Engineer: What is the target, and where does the binder sit?

Analyst: It is a GyrI-like domain-containing protein from Bacillaceae. Our antibody Fv covers a site formed by helices, strands and loops.

Engineer: The target sequence is MEIIKLEPFCIVGMKVVCDWRGLSVEMPKAWEEIRNRVMEIENLESNEFYDICLRVQGEEFTQLVGCRVFEINDVPPGMTGVLIPAASYAYFHHLRPENEIADSFGKLHGWVKEQGYTVDPTDFKIQKSSHPQEDGHHLYLRIQNI

The starting Fv is VH: QVQLQESGPGLVKPSETLSLTCTVSGGSIDGFFWAWGWIRQPPGKGLEWIGSIIFSGISAYNPSLKSRVTISVDTSKNQFSLKMNSMTAADTAVYYCARDNDLWFTSPIPGDPGQFDYWGQGTLVTVSS VL: QSALTQPPSVSGAPGQRVAISCTGSSANIGTRFGVHWYQQLPRTAPKLLIYGAKYRNSGVPDRFSGSQSGTSASLVITGLQPEDEADYFCQSLDSSNSGDVFGTGTKVTVL

Predicted structure:
Amino acid sequence: MEIIKLEPFCIVGMKVVCDWRGLSVEMPKAWEEIRNRVMEIENLESNEFYDICLRVQGEEFTQLVGCRVFEINDVPPGMTGVLIPAASYAYFHHLRPENEIADSFGKLHGWVKEQGYTVDPTDFKIQKSSHPQEDGHHLYLRIQNI
Amino acid sequence: QVQLQESGPGLVKPSETLSLTCTVSGGSIDGFFWAWGWIRQPPGKGLEWIGSIIFSGISAYNPSLKSRVTISVDTSKNQFSLKMNSMTAADTAVYYCARDNDLWFTSPIPGDPGQFDYWGQGTLVTVSS
Amino acid sequence: QSALTQPPSVSGAPGQRVAISCTGSSANIGTRFGVHWYQQLPRTAPKLLIYGAKYRNSGVPDRFSGSQSGTSASLVITGLQPEDEADYFCQSLDSSNSGDVFGTGTKVTVL
């Protein structure tokens, strides 16, 4: 586990806005749609998929499932282009089965506290996955200054 | 290893409020990636989901119970709690707390939400006058 | 739907195959949600056995397998052993109320 800084990057993908229990219904739909429609995205930087928590505000979650692009240009219908600003993250490369990813995020969160930092509760998660999933999952928790 | 333990009274009078607490050890409750649930089982019968909560206090409830149930979380004590008002004999059951592996962000496999991977041992609550 | 339908009991001799059905509706099993299966030994809490219709939880022997089709799911135990005698429950998310629904439960008896 380590702390890293990510430079700004651009994502094009499916935005989901709903309450907590709505995520269980809408996120699988968003994943299926982005996987079927990735060929529509211009300026793809890689074929890796990102799941990003853009915001938690009250009971509302805003998620983005998409692909990294060199620049946001012609965005396909129903998709959103977003610039992710530079920030510092706690990072872990998860190589175990997908149903254990939440355990890894929990351990990473505990490790952040041990390092004397806090996780940003309003913009707190990036998950990157290869397609096909050959390199496991890259887990990022955005950290705040302490 | 994550462990859950229920605590609270085993006997409640009709019309009174049940109050149960689940203590989590071997892991932190204040992670974004977990939901914490209450499930009950009447003697000799099946399982019924009561409700779930995440660390921020956002909760979801079984619609048939929602009007009389409140779930809360205390991250400083690593605990979450159940209050159920207006208890009746029909509410006599073993009450379990459990961790929900919230997979909305972790799996491209359709239909994986709501898996309860760790359970407490359960506590019998009897509603009797 | 207040519960998923399971047979009340199934039985088999040691070494045999048993199958447990779980029947729901288009609001739960018939959607994108995988069915989960729990084993409950006498006087103990349930334990997660199968998740996402077919994936075994850590430490679960490969004689346990799951499948899902249409509005139904199935748990199969091959090479039945005495320690498999327990109650088994299926579970799914119900999209109509964004809540969890459990099956009625099946007692497996080893003869």
């Amino acid at each position: 586990m380590e702390i890293i800084k990510l430079e700004p990057f651009c994502i094009v993908g499916m935005k989901v806005v709903c309450d907590w229990r709505g995520l269980s219904v809408e996120m699988p739909k968003a994943w299926e749609e982005i996987r079927n429609r990735v060929m529509e995205i211009e300026n793809l930087e890689s074929n890796e998929f990102y799941d990003i928590c853009l915001r938690v505000q009250g009971e509302e979650f805003t998620q983005l499932v998409g692909c990294r692009v060199f620049e946001i240009n012609d965005v396909p219908p129903g998709m959103t282009g977003v610039l992710i600003p530079a920030a510092s993250y706690a990072y872990f490369h998860h190589l175990r089965p997908e149903n254990e990813i939440a355990d890894s995020f929990g351990k990473l969160h505990g490790w952040v506290k041990e390092q004397g930092y806090t996780v940003d509760p309003t913009d707190f998660k990036i998950q990157k996955s290869s397609h096909p999933q050959e390199d496991g999952h890259h887990l990022y928790l955005r950290i705040q200054n302490i | 290893q994550v462990q859950l333990q229920e605590s609270g009274p085993g006997l409640v009078k009709p019309s009174e409020t049940l109050s149960l607490t689940c203590t989590v050890s071997g892991g932190s409750i204040d992670g974004f990636f977990w939901a914490w649930g209450w499930i009950r089982q009447p003697p000799g019968k099946g399982l019924e989901w009561i409700g779930s909560i995440i660390f921020s206090g956002i909760s979801a409830y079984n619609p048939s119970l929602k009007s009389r149930v409140t779930i809360s979380v205390d991250t400083s004590k690593n605990q979450f709690s159940l209050k159920m008002n207006s208890m009746t004999a029909a509410d006599t059951a073993v009450y379990y707390c459990a961790r929900d592996n919230d997979l909305w962000f972790t799996s491209p496999i359709p239909g994986d939400p709501g898996q309860f991977d760790y359970w407490g041992q359960g506590t019998l609550v009897t509603v009797s006058s | 739907q207040s519960a998923l339908t399971q047979p009340p009991s199934v039985s088999g001799a040691p070494g045999q195959r048993v199958a447990i059905s779980c029947t729901g509706s288009s609001a739960n099993i018939g959607t994108r949600f995988g069915v989960h299966w729990y084993q409950q030994l006498p006087r103990t809490a349930p334990k997660l056995l199968i998740y996402g219709a077919k994936y075994r939880n850590s430490g679960v022997p490969d004689r346990f397998s799951g499948s899902q089709s249409g509005t139904s799911a199935s748990l199969v135990i091959t090479g039945l052993q005495p320690e498999d005698e327990a109650d088994y429950f299926c579970q799914s998310l119900d999209s109509s109320n964004s809540g969890d629904v459990f099956g009625t439960g099946t007692k497996v008896t080893v003869l």

Analyst: All structures and binding outcomes here are computed, not measured. Numbering is sequential along each chain, not an antibody scheme. Binder residues carry HC or LC, for heavy or light chain; unprefixed residues are the target's.

Engineer: Would you expect HC A35F with HC T106R to loosen the hold?

Analyst: Yes, the predicted hold is far looser. Originally HC A35 rests against W20 and HC T106 against I101. The mutant cannot be placed reliably, so crowding by either larger side chain is only a guess.

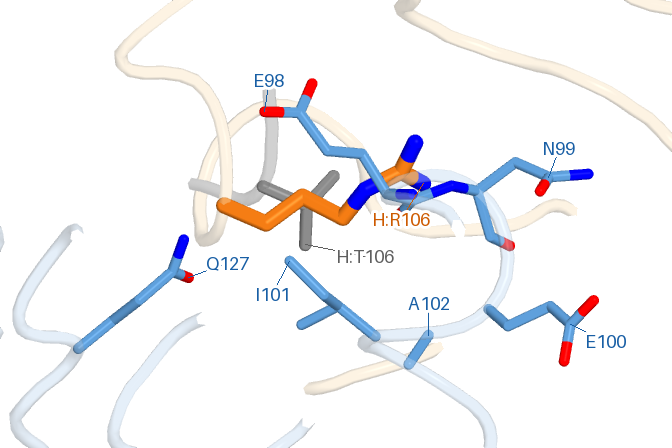
HC T106R near I101 and A102, with the old side chain gray, the new one orange and target residues blue. The close-ups each come from a single predicted structure, whose polar contacts are dashed; some don't hold up in repeat predictions, and the text doesn't count them.

Engineer: Could LC S98L give a tighter hold?

Analyst: Yes, a tighter one is predicted. Leucine keeps the backbone hydrogen bond to R21 and also packs against that residue, plausibly using arginine's nonpolar stem. This becomes the incumbent, our best design so far.

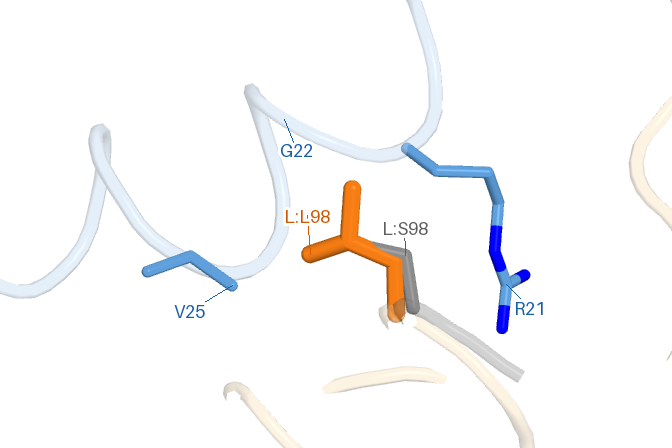
LC S98L beside R21, G22 and V25.

Engineer: Would swapping the incumbent for HC I54F with LC Y51L improve our hit?

Analyst: No, a large predicted setback. HC 54 still touches W20, but leucine at LC 51 lacks the hydroxyl that hydrogen-bonds to N99. That loss or phenylalanine's bulk may outweigh new contacts elsewhere with W20 and R21.

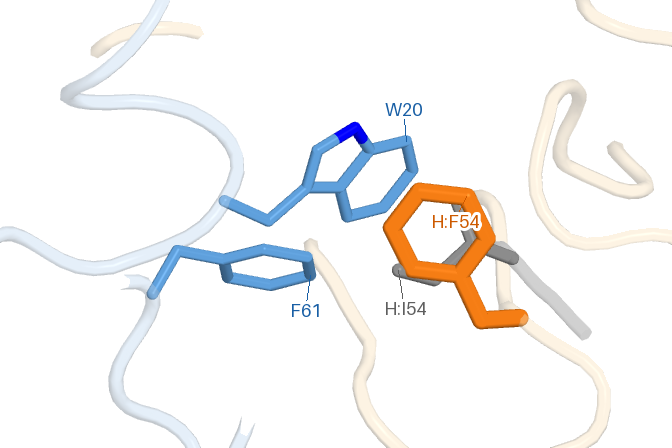
HC I54F beside W20 and F61.

Engineer: Does HC D30E with HC F33Y reduce the hold?

Analyst: No, the modelled hold becomes firmer, and both replacements carry forward. HC 30 keeps its salt bridge to K113. Tyrosine stays against A102, F105 and L141, trades F124 and K125 for G106 and H109, and hydrogen-bonds to H109. That bond may help, though neither replacement is tested alone.

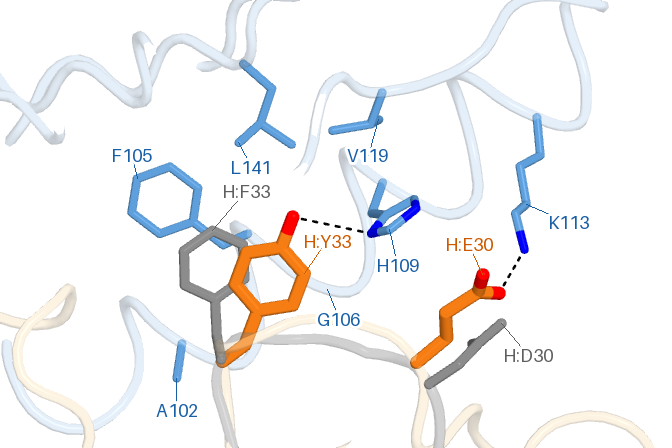
HC F33Y and HC D30E with F105, H109 and K113.

Engineer: I need a binder at least as good as the incumbent. Does HC P113I clear that bar?

Analyst: No, it is predicted to fall short. Both residues touch S24, but HC P108 loses R35, S129 and H137. Proline's rigidity may hold this CDR-H3 loop in shape.

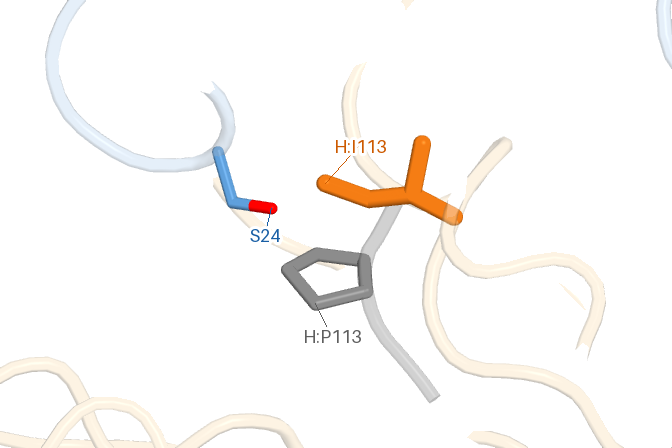
HC P113I beside S24.

Engineer: Can LC F33Y with LC L98Y out-bind the incumbent?

Analyst: No, its computed binding is weaker. LC Y33 trades S24 for P28 and hydrogen-bonds to the V25 backbone, while LC Y98 keeps R21 and adds G22 and V25. These richer contacts don't explain the decline.

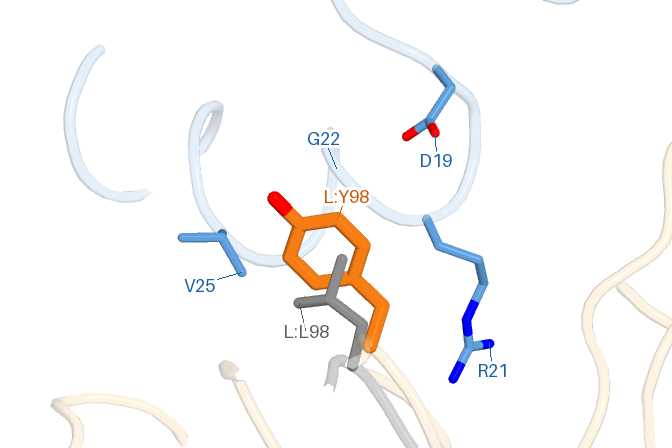
LC L98Y near R21, G22 and V25.

Engineer: Would you expect HC S59F to loosen the hold?

Analyst: Yes, it loosens in the prediction. Like serine, the ring only grazes W20, while HC T106 loses A102 and HC P108 loses S129 and H137. The added bulk seems to buy no local packing.

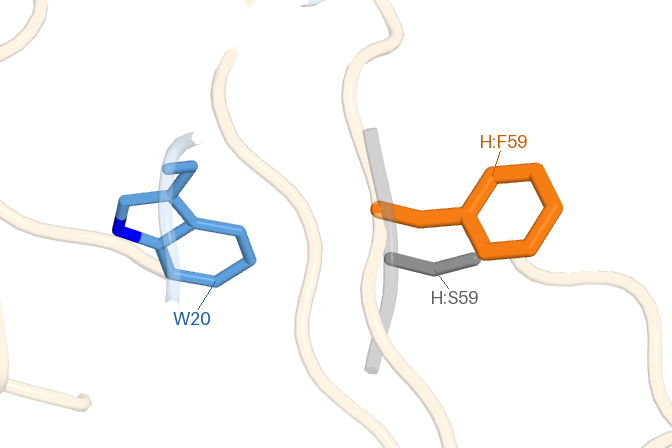
HC S59F near W20.

Engineer: Could HC R99K with HC L103I tighten the hold?

Analyst: No, a looser hold is predicted. Lysine keeps the D103 salt bridge, and HC 103 makes no lasting contact either way. However, HC D117 now lies near D103, so repulsion between the acids may contribute.

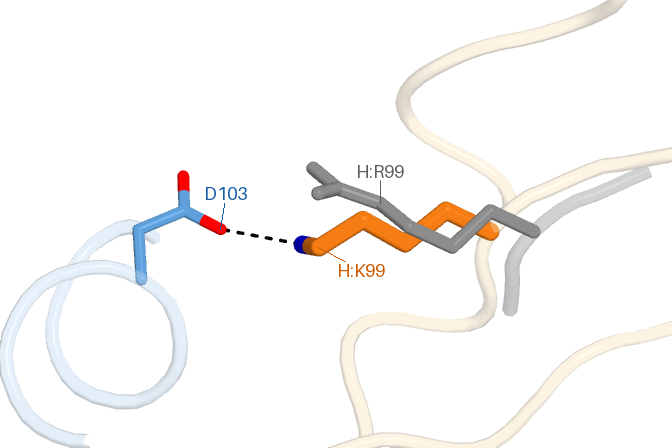
HC R99K beside D103.

Engineer: Would switching to HC T106S be an improvement?

Analyst: No, it's a lateral change in the prediction, so the incumbent stays. Threonine touches A102 and serine touches I101, suggesting that the methyl group matters little.

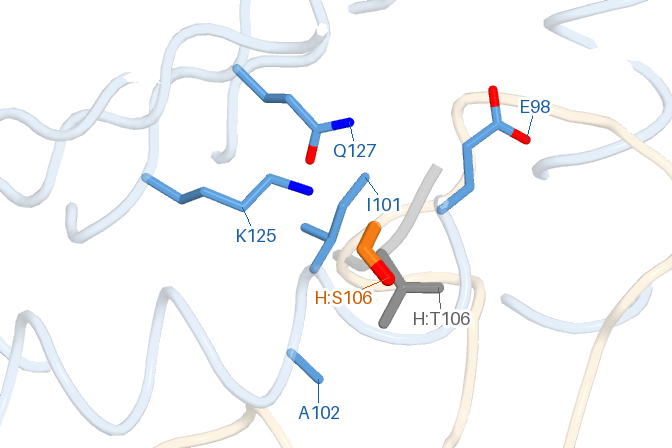
HC T106S near I101 and A102.

Engineer: Does HC I54L weaken the hold?

Analyst: No, the predicted hold becomes firmer, making this the incumbent. Leucine keeps W20 and also reaches F61. Branching farther from the backbone may fit these rings better at the same size.

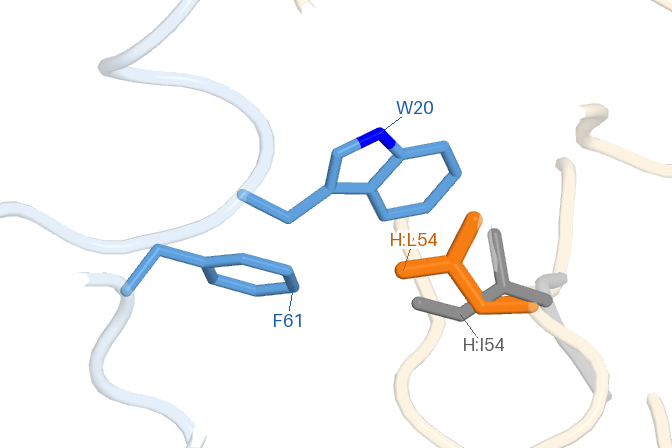
HC I54L with W20 and F61.

Engineer: Does HC F32P with HC P110S at least match the incumbent?

Analyst: No, it is predicted to fall far short. HC F32 lies against V56, F61 and P121, whereas proline touches only F124. HC 110 goes from skimming P28 to hydrogen-bonding with E98. Losing the aromatic packing is a likely cost, though both replacements could also reshape their loops.

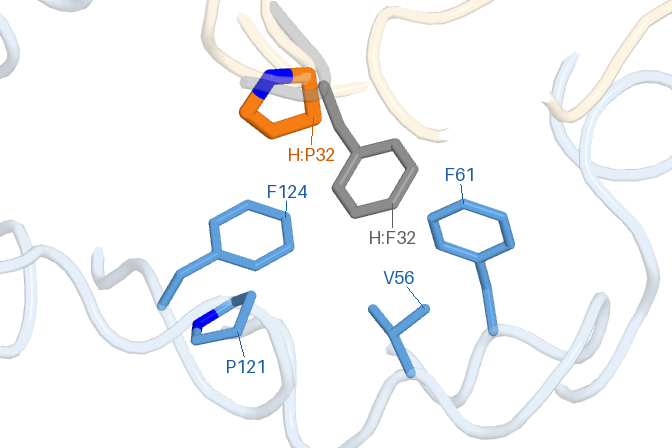
HC F32P among V56, F61, P121 and F124.

Engineer: Can HC D100E out-bind the incumbent?

Analyst: No, it falls short in the model. Aspartate hardly reaches R21 and glutamate forms a salt bridge with it, but HC N101 loses its hydrogen bond to the N99 backbone. The new charge pair may come at its neighbor's expense.

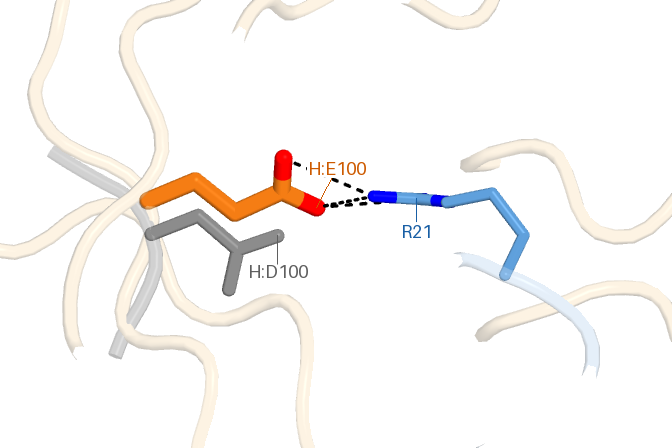
HC D100E beside R21.

Engineer: Would you expect HC R99M with HC N101W to loosen the hold?

Analyst: Yes, the predicted hold is much looser. Methionine gives up the D103 salt bridge, and tryptophan exchanges the bond to the N99 backbone for packing on A102 and D103. This patch seems to need polar partners.

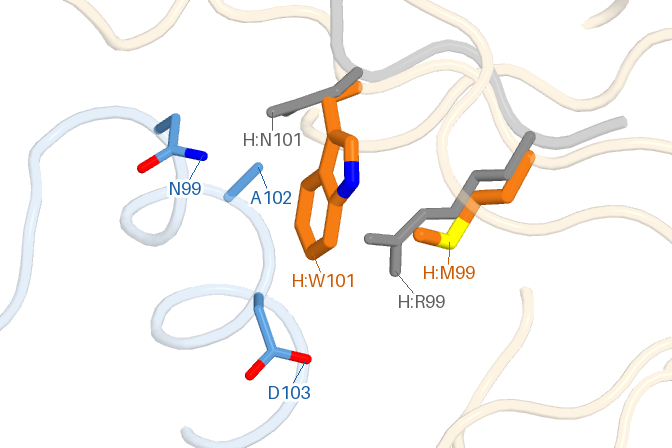
HC N101W and HC R99M near N99, A102 and D103.

Engineer: Could HC Y33E with LC F33I give a tighter hold?

Analyst: No, it is modelled as looser. Glutamate keeps A102 and F105 and hydrogen-bonds to the G106 backbone, but loses H109 and L141. LC 33 touches V25 either way. A charge probably suits this largely nonpolar pocket less than a ring does.

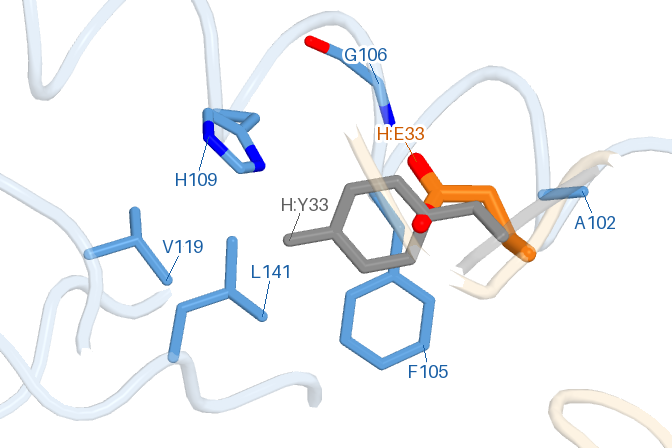
HC Y33E near F105, G106, H109 and L141.

Engineer: Would moving to HC A35V with HC W104M improve our hit?

Analyst: No, a major predicted setback. Valine still touches W20, but methionine leaves tryptophan's place against L23, F61 and Q63 for S24 and P28. Either the lost ring or crowding at W20 could be responsible.

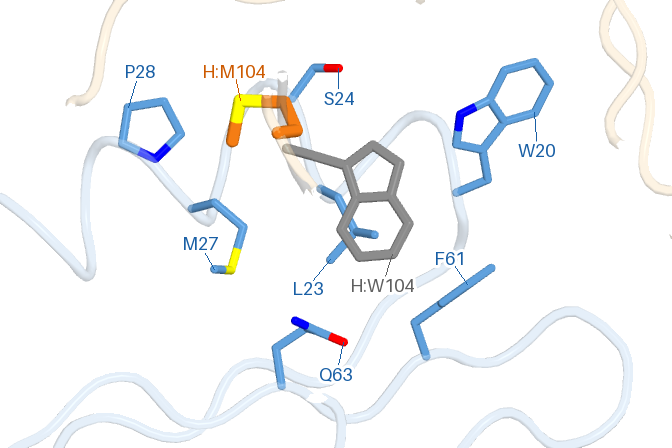
HC W104M among L23, S24, P28, F61 and Q63.

Engineer: Does HC W34F with HC G114D reduce the hold?

Analyst: No, the computed hold is firmer, and both join the incumbent. Phenylalanine keeps A102 and trades G106 for D103. Aspartate forms a salt bridge to R21 where glycine had no steady contact. That bridge may help, but the two effects cannot be separated.

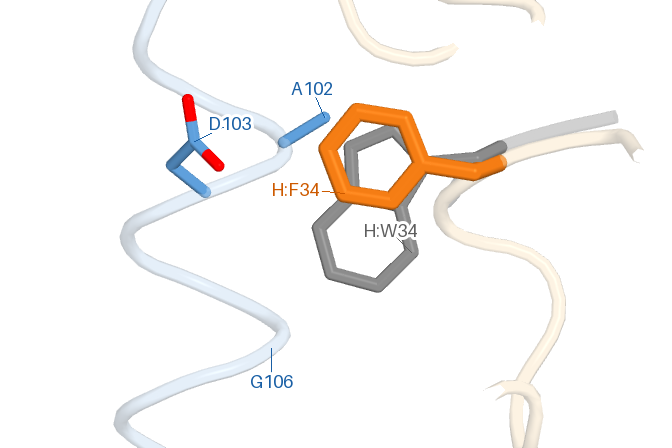
HC W34F near A102, D103 and G106.

Engineer: Is HC P108S at least as good as the incumbent?

Analyst: Yes, it roughly matches it in the prediction, and the incumbent stays. Serine keeps W31, adding a hydrogen bond to E98 and a backbone one to R35. These may merely offset the lost rigidity.

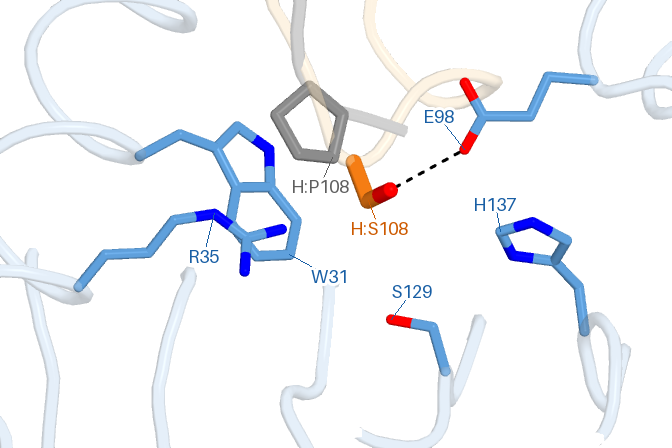
HC P108S near W31, R35 and E98.

Engineer: Which design is best overall?

Analyst: The one combining LC S98L with HC D30E, F33Y, W34F, I54L and G114D, all five on the heavy chain. It is predicted to bind far better than the start, with a confidently modelled interface.

Its sequence is VH: QVQLQESGPGLVKPSETLSLTCTVSGGSIEGFYFAWGWIRQPPGKGLEWIGSILFSGISAYNPSLKSRVTISVDTSKNQFSLKMNSMTAADTAVYYCARDNDLWFTSPIPGDPDQFDYWGQGTLVTVSS VL: QSALTQPPSVSGAPGQRVAISCTGSSANIGTRFGVHWYQQLPRTAPKLLIYGAKYRNSGVPDRFSGSQSGTSASLVITGLQPEDEADYFCQSLDSSNLGDVFGTGTKVTVL

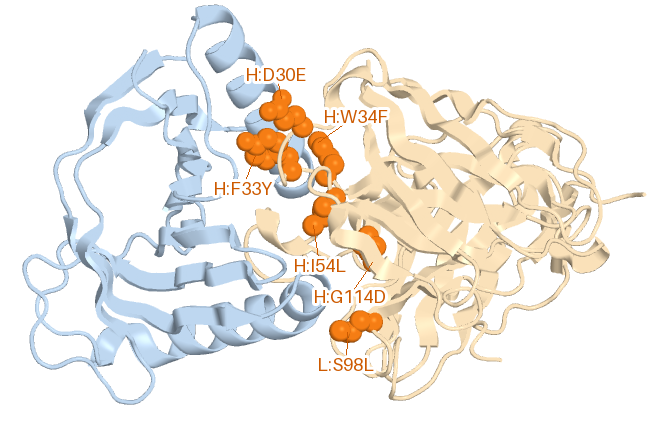
The whole final complex, target pale blue and binder pale orange, with side chains that differ from the start as orange spheres.

Engineer: What does this target want from a binder?

Analyst: The predictions favor fitted nonpolar packing supported by polar anchors. Around W20, that means small HC A35 and aliphatic HC L54 and HC I58. Rings suit HC 32 against V56, F61 and P121, HC 34 against A102, and HC 104 against L23 and F61. Tyrosine at HC 33 offers both packing and a hydrogen bond to H109.

R21 is best met by leucine at LC 98 and acids at HC 114 and LC 100. The favored design also pairs HC E30 with K113 and HC R99 with D103, and hydrogen-bonds to N99 through HC N101 and LC Y51. HC 113 prefers proline to isoleucine, while HC 106 and HC 108 tolerate serine.

The predictions argue against adding bulk around W20, removing the interface rings, or trading away the polar contacts at N99 and D103, though much of that evidence comes from paired replacements. A new contact is not enough by itself, especially when it displaces an existing one.